A surface that mixes lysines, carboxylates and amides with exposed hydrophobic side chains sets a binder a difficult problem: it must cover the nonpolar parts while compensating the polar groups it strips of water. Here that surface belongs to a Bacillus SpaA-like prealbumin fold domain-containing protein, and the binder is an antibody Fv. All structures and outcomes below are computed, not measured.

Target: MINDLKTGAVQLTKLGEKDDVLEGAEFKLVDANGKEIKTGLVTDQNGKIIVNDLKPGTYQFVETKAPFGHELDETPVTFAIPFNPEKLVSV

Starting design: VH: EVQLQQSGAELVKPGASVKLSCTASGFTLTDYVIHWVKQRPEQGLEWIGRIDPENGETRYDPKFQGKATITADTSSNSAYLQVSSLTSEDTAVYYCARPIDDDDDDDYWGQGTSVTVSS VL: DIQMTQTTSSLSASLGDRVTISCRASQDILIGLNWYQQKPDGTVKLLIYYAKRLQSGVPSRFSGSGSGTDYSLTISNLEQEDVATYFCQQDFTLPHTFGGGTKLEIK

In silico complex, binder last:
Amino acid sequence: MINDLKTGAVQLTKLGEKDDVLEGAEFKLVDANGKEIKTGLVTDQNGKIIVNDLKPGTYQFVETKAPFGHELDETPVTFAIPFNPEKLVSV
Amino acid sequence: EVQLQQSGAELVKPGASVKLSCTASGFTLTDYVIHWVKQRPEQGLEWIGRIDPENGETRYDPKFQGKATITADTSSNSAYLQVSSLTSEDTAVYYCARPIDDDDDDDYWGQGTSVTVSS
Amino acid sequence: DIQMTQTTSSLSASLGDRVTISCRASQDILIGLNWYQQKPDGTVKLLIYYAKRLQSGVPSRFSGSGSGTDYSLTISNLEQEDVATYFCQQDFTLPHTFGGGTKLEIK
């Protein structure tokens, strides 16, 4: 018996050095193999990006364009979507 | 039928380079990331690196930086691994692989290419 | 880099036995754990992905368990065709890394 995989969602929040939210940072999302799933993801006025419809697996956000006035930080942010996702994953 | 067909066995001298091929059939190479894995005789598997053939982006395990070069040729639907400055420690079987991802429910490995470095 | 440790390098068992192969990661890898089988002829295939999910076409006597840093592969009702070396591998982050392998033999 094979069950269909459920999808989940993730939220990223970009913060500055004073824990202020940073709008306008651009990210790409890659899968466990490093394949680009989505590009051109930009933090909104609350410093957030939300990505829906992610199959279970391991993913990384990588900043591709710094918000205005800040330096680019390409350090990957790794998260996973479990195979029975019920809640938004926050990173 | 999805297959990764690897080039034949190599007997090479120390100090030379070898270029191994991995040809995809049954799928378009640019749709998937291709990985390379090394296995020395009687030993475990070592991840060398991977290439995204769509944009040519590569990533390597640091211990293979400068030793291994991964390339792809979309017109021949093939990926390549070049191993340079060969020593006896490079004697191994080299596998190419298309690991499982969210676009496919199966993984595929090539049959392996044996490289023997002999003086 | 994430270190993957399989402390048992070889294991002998009888037909019909239940065997368990352990794998430990040097940090939390969530669900980013795969199990591969390498037959004596060198053929490699995926058995388990996302720590617990059985790959299509793999017999149900194979199962995966664990989370965080500790993972296991269990083979129930051991058959002769299960003679192989079993590797865990993390795909949580690059570079991907393999455990040292556990060679299973039938006595």

Binder residues are labelled heavy or light, and numbering runs sequentially along each chain.

## Mutant 1

The change is heavy valine 33 to alanine, and the predicted verdict is destabilizing for binding. Neither the starting design nor this CDR-H1 mutant docks reliably, so contacts cannot explain the loss.

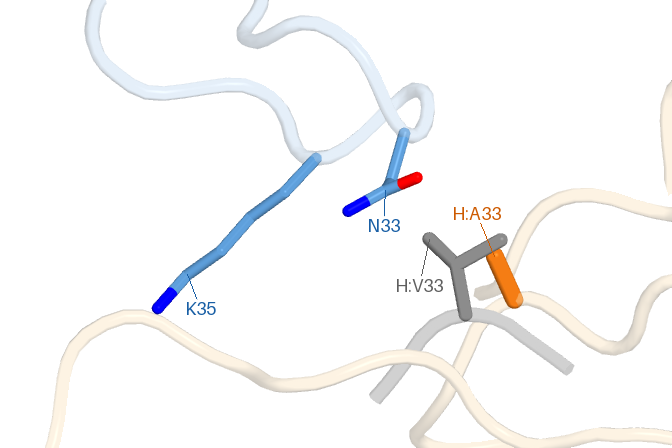
Heavy valine 33 (gray) to alanine (orange), with target Asn33 and Lys35 (blue). Each close-up shows one of several predicted models, with close polar atoms joined by dashes; a bond that most other predictions lack is treated as absent in the text.

## Mutant 2

With light leucine 30 to isoleucine and light histidine 96 to proline, the Fv is predicted to bind more loosely. Its placement remains uncertain, and the CDR-L1 and CDR-L3 effects cannot be separated.

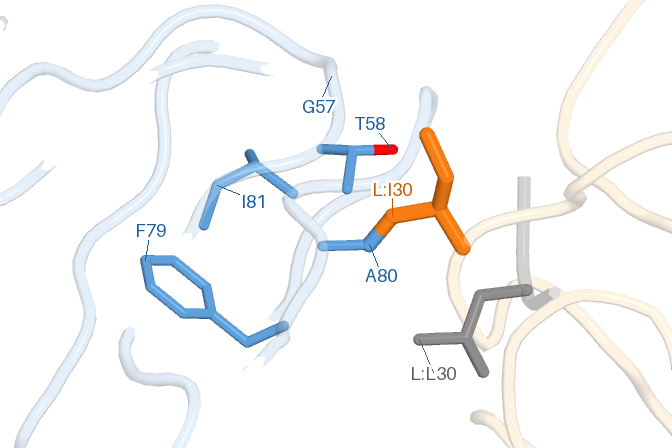
Light leucine 30 to isoleucine, with target Gly57, Thr58, Phe79, Ala80 and Ile81.

## Mutant 3

Against the incumbent, heavy proline 99 to valine with light leucine 30 to isoleucine is predicted to make a poorer binder. Removing proline may loosen CDR-H3, but no dependable complex is available to test that.

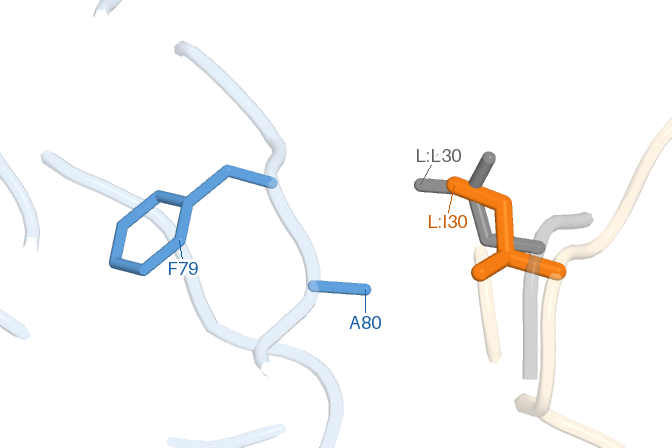
Light leucine 30 to isoleucine, with target Phe79 and Ala80.

## Mutant 4

The model suggests that heavy tyrosine 32 to methionine lowers affinity. CDR-H1 trades a ring for a flexible chain, again without a settled pose to interpret. The starting design stays.

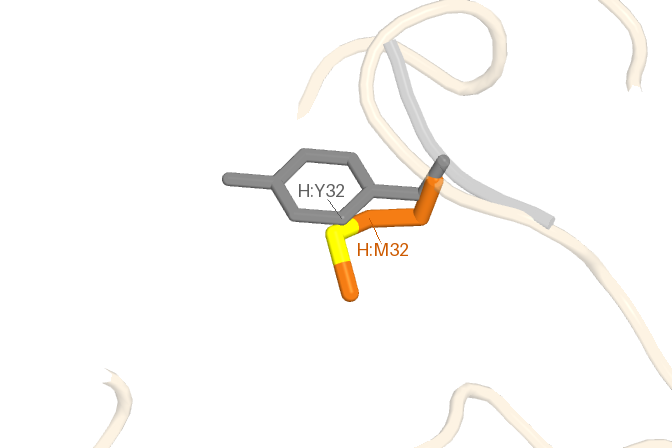
Heavy tyrosine 32 to methionine, with no target residue near enough to draw.

## Mutant 5

For heavy aspartate 102 to tyrosine, the predicted verdict is strongly stabilizing for binding, and this mutant becomes the incumbent. A well-defined complex appears. The CDR-H3 tyrosine lies against target Asp31, Lys35, Ile37 and Tyr59, and its backbone hydrogen-bonds to target Asp31. Removing a carboxylate from this very acidic loop probably eases repulsion from that aspartate, while the ring supplies surface to bury.

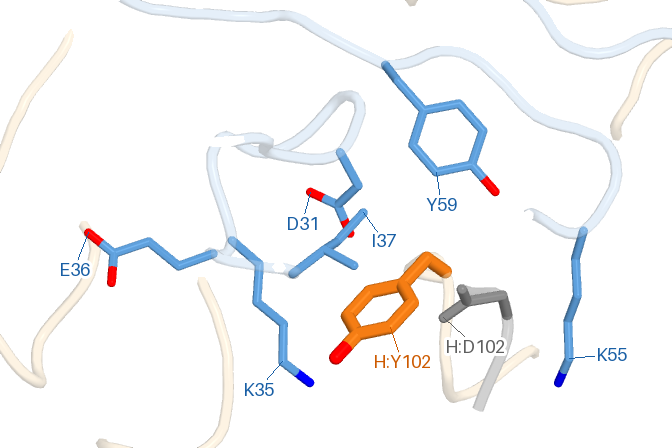
Heavy aspartate 102 to tyrosine, with target Asp31, Lys35, Ile37 and Tyr59.

## Mutant 6

With light lysine 52 to arginine, the Fv is expected to bind much like the incumbent, which stays. The CDR-L2 lysine has no consistent partner. Arginine reaches target Phe83, apparently to little benefit.

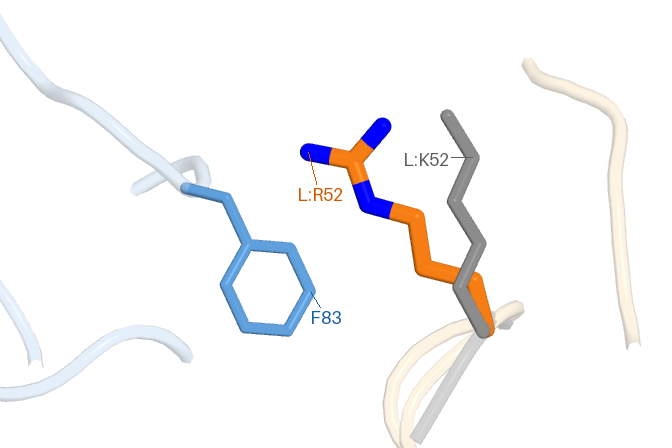
Light lysine 52 to arginine, with target Phe83.

## Mutant 7

Light arginine 53 to serine is predicted to leave binding about unchanged, and is not kept. This CDR-L2 arginine forms a salt bridge with target Asp4 and rests on target Phe83, whereas serine only grazes the ring. Those contacts may be worth little, or rearrangements around target Asn33 and Gly34 may offset their loss.

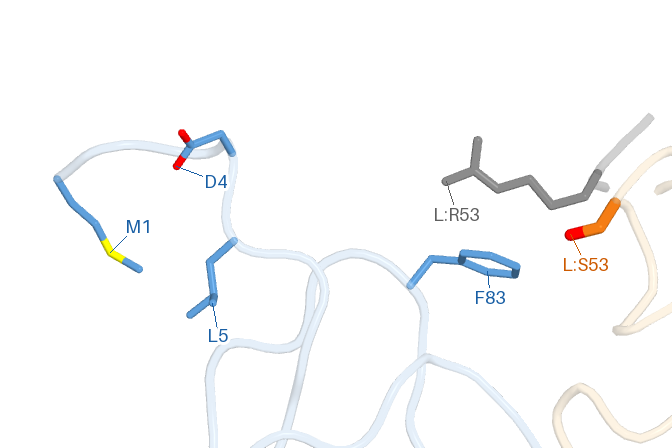
Light arginine 53 to serine, with target Met1, Asp4, Leu5 and Phe83.

## Mutant 8

The model suggests that light isoleucine 31 to phenylalanine with light threonine 93 to serine leaves affinity lower. Light 31 moves from target Gly57 to Phe83, and light 93 loses its faint contact with target Thr78. The Fv shifts, costing heavy Tyr102 its backbone bond to target Asp31 and its packing against target Ile37. That disturbance may explain the decline.

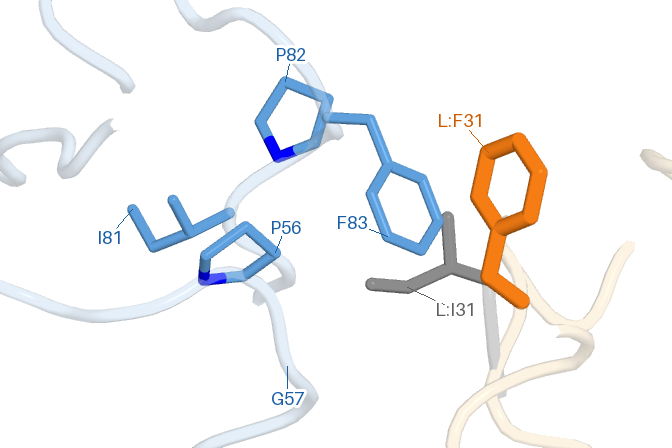
Light isoleucine 31 to phenylalanine, with target Pro56, Gly57 and Phe83.

## Mutant 9

For light glutamine 55 to asparagine with light histidine 96 to serine, the predicted verdict is strongly destabilizing for binding. The Fv no longer docks reliably. In the incumbent, light His96 hydrogen-bonds to the backbone of target Ala32, while light Gln55 has no regular partner. Losing the histidine is thus the likelier cause, though it is not tested alone.

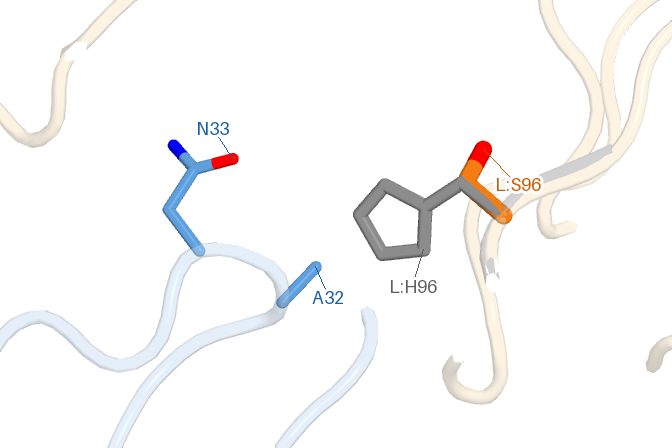
Light histidine 96 to serine, laid onto the incumbent's pose, with target Ala32 and Asn33.

## Mutant 10

With heavy histidine 35 to leucine and light leucine 30 to lysine, the Fv is predicted to bind more tightly, and both replacements carry forward. Heavy 35 gives up its hydrogen bond and most of its packing with target Asn33. Light Lys30 still rests against target Ala80, presumably through its methylenes.

The gain may be indirect. Heavy Pro99 now meets target Asn33, heavy Tyr102 adds a backbone bond to target Lys55, and light Phe92 reaches target Phe79, although heavy Val33 leaves target Lys35. Neither replacement can claim sole credit.

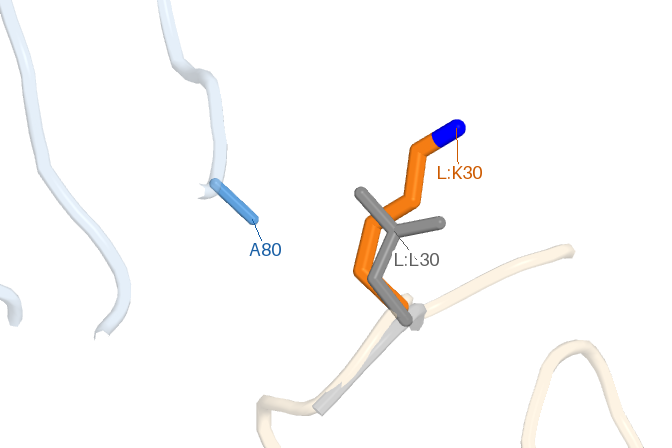
Light leucine 30 to lysine, with target Ala80.

## Mutant 11

Against the incumbent, heavy isoleucine 100 to proline with heavy tyrosine 102 to histidine is predicted to make a poorer binder. Heavy 100 loses its backbone bond to target Asn33, plausibly because proline lacks an amide hydrogen and constrains the loop. Histidine keeps the backbone bonds to target Asp31 and Lys55, but its packing shrinks to target Ile37. Either loss could contribute.

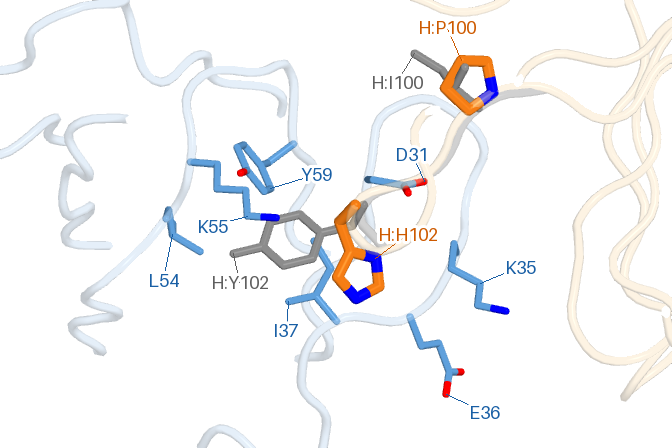
Heavy tyrosine 102 to histidine and isoleucine 100 to proline, with target Asp31, Ile37 and Lys55.

## Mutant 12

The model suggests that heavy tyrosine 102 to histidine with light isoleucine 31 to tyrosine raises affinity, giving a new incumbent. Histidine retains the backbone bonds, adds a side-chain hydrogen bond to target Asp31, and nestles against target Asp31, Lys35 and Ile37. Light Tyr31 keeps contact with target Phe83 but leaves Pro56 and Gly57. Heavy Asp104 gains a salt bridge to target Lys55.

The replacements share the result. Since histidine works here, mutant 11 probably suffers from its proline, or histidine depends on its surroundings.

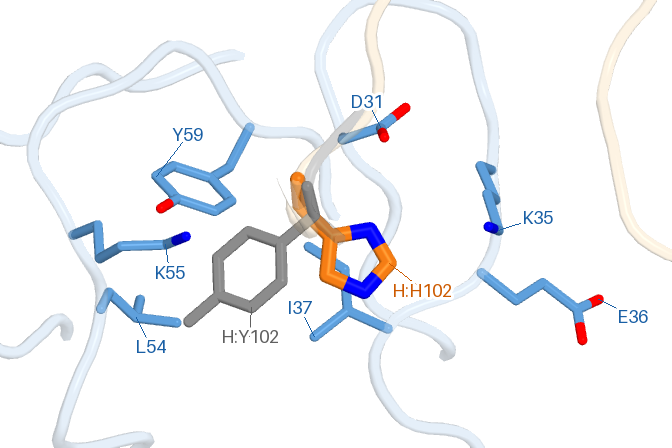
Heavy tyrosine 102 to histidine, with target Asp31, Lys35, Ile37 and Lys55.

## Mutant 13

For heavy glutamate 57 to tyrosine with light lysine 52 to tryptophan, the predicted verdict is destabilizing for binding. The CDR-H2 salt bridge to target Lys28 gives way to a glancing contact. Tryptophan sits against target Phe83, as the incumbent's lysine does, but may crowd its neighbours: light Tyr31 leaves that ring, and light Tyr50 loses its bond to the backbone of target Gly57. The salt bridge from heavy Asp105 to target Lys35 also disappears.

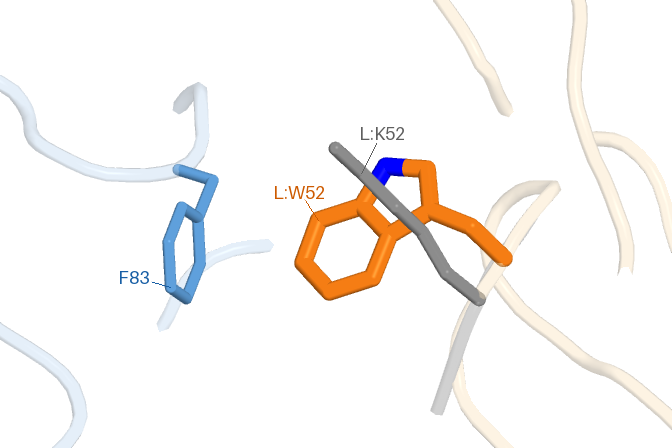
Light lysine 52 to tryptophan, with target Phe83.

## Mutant 14

With heavy histidine 102 to tyrosine and light tyrosine 31 to phenylalanine, the Fv is predicted to bind far more loosely. Heavy 102 loses its hydrogen bonding to target Asp31 and reaches target Gly57, Thr58 and Tyr59. Light Phe31 still meets target Phe83, but heavy Asp105 parts from target Lys35, and light Lys30 from target Ala80.

This sequence differs from mutant 10 only at light 31. As in mutant 8, phenylalanine there accompanies lost bonding between heavy 102 and target Asp31, suggesting an effect transmitted across the interface.

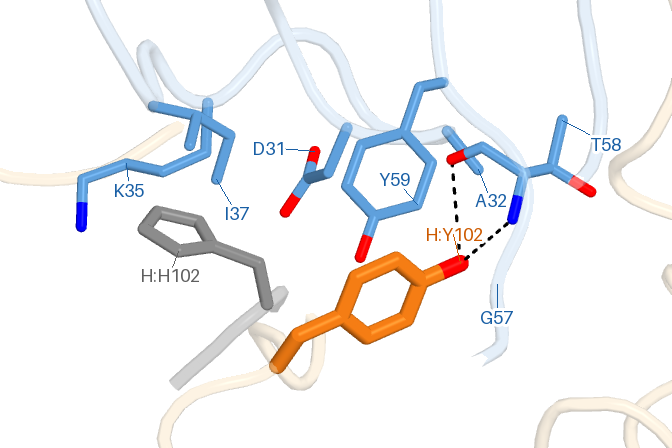
Heavy histidine 102 to tyrosine, with target Asp31, Gly57, Thr58 and Tyr59.

## Mutant 15

Against the incumbent, light glycine 32 to glutamine is predicted to make a far poorer binder. The CDR-L1 glycine just brushes target Thr58, and with glutamine no reliable complex emerges. There is probably too little room for the side chain, or the loop needs glycine's flexibility.

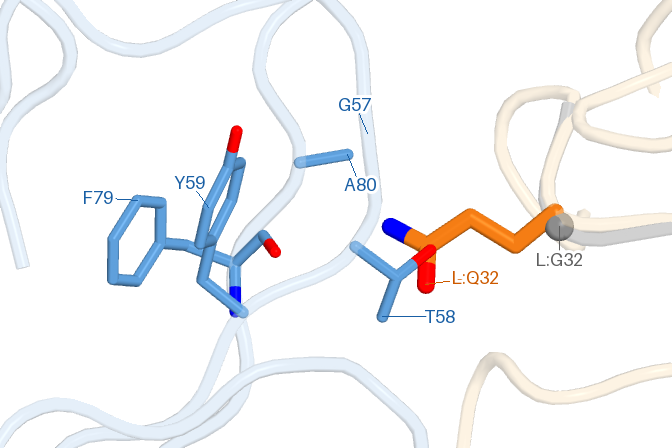
Light glycine 32 to glutamine, laid onto the incumbent's pose, with target Gly57, Thr58 and Tyr59.

## The resulting design

Mutant 12 is the overall best, with predicted binding far better than the start. It carries heavy Leu35 and His102, and light Lys30 and Tyr31.

Final design: VH: EVQLQQSGAELVKPGASVKLSCTASGFTLTDYVILWVKQRPEQGLEWIGRIDPENGETRYDPKFQGKATITADTSSNSAYLQVSSLTSEDTAVYYCARPIDHDDDDDYWGQGTSVTVSS VL: DIQMTQTTSSLSASLGDRVTISCRASQDIKYGLNWYQQKPDGTVKLLIYYAKRLQSGVPSRFSGSGSGTDYSLTISNLEQEDVATYFCQQDFTLPHTFGGGTKLEIK

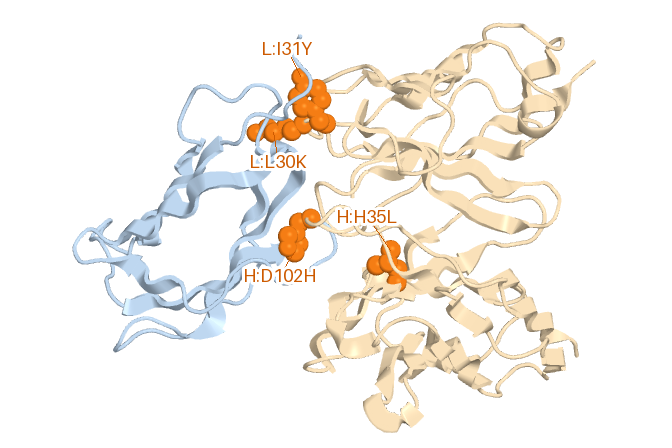
The final complex, with the target pale blue, the binder pale orange and side chains changed from the start as orange spheres.

## What the target wants

The predictions favor a ring over aspartate at heavy 102, hydrogen-bonded to target Asp31 and packed against target Ile37. Carboxylates suit positions facing lysines: heavy Asp101 and Asp105 pair with target Lys35, heavy Asp104 with target Lys55, and heavy Glu57 with target Lys28. Heavy Val33 and Pro99 offer nonpolar packing around target Asn33, which bonds to the backbone of heavy Ile100. Light Tyr31 and Tyr50 cover target Phe83, while light Arg53 appears dispensable.

The predictions also favor keeping light Gly32 small. Less certainly, since these replacements come in pairs, they favor retaining light His96 and heavy Glu57, and avoiding proline at heavy 100, phenylalanine at light 31 and tryptophan at light 52.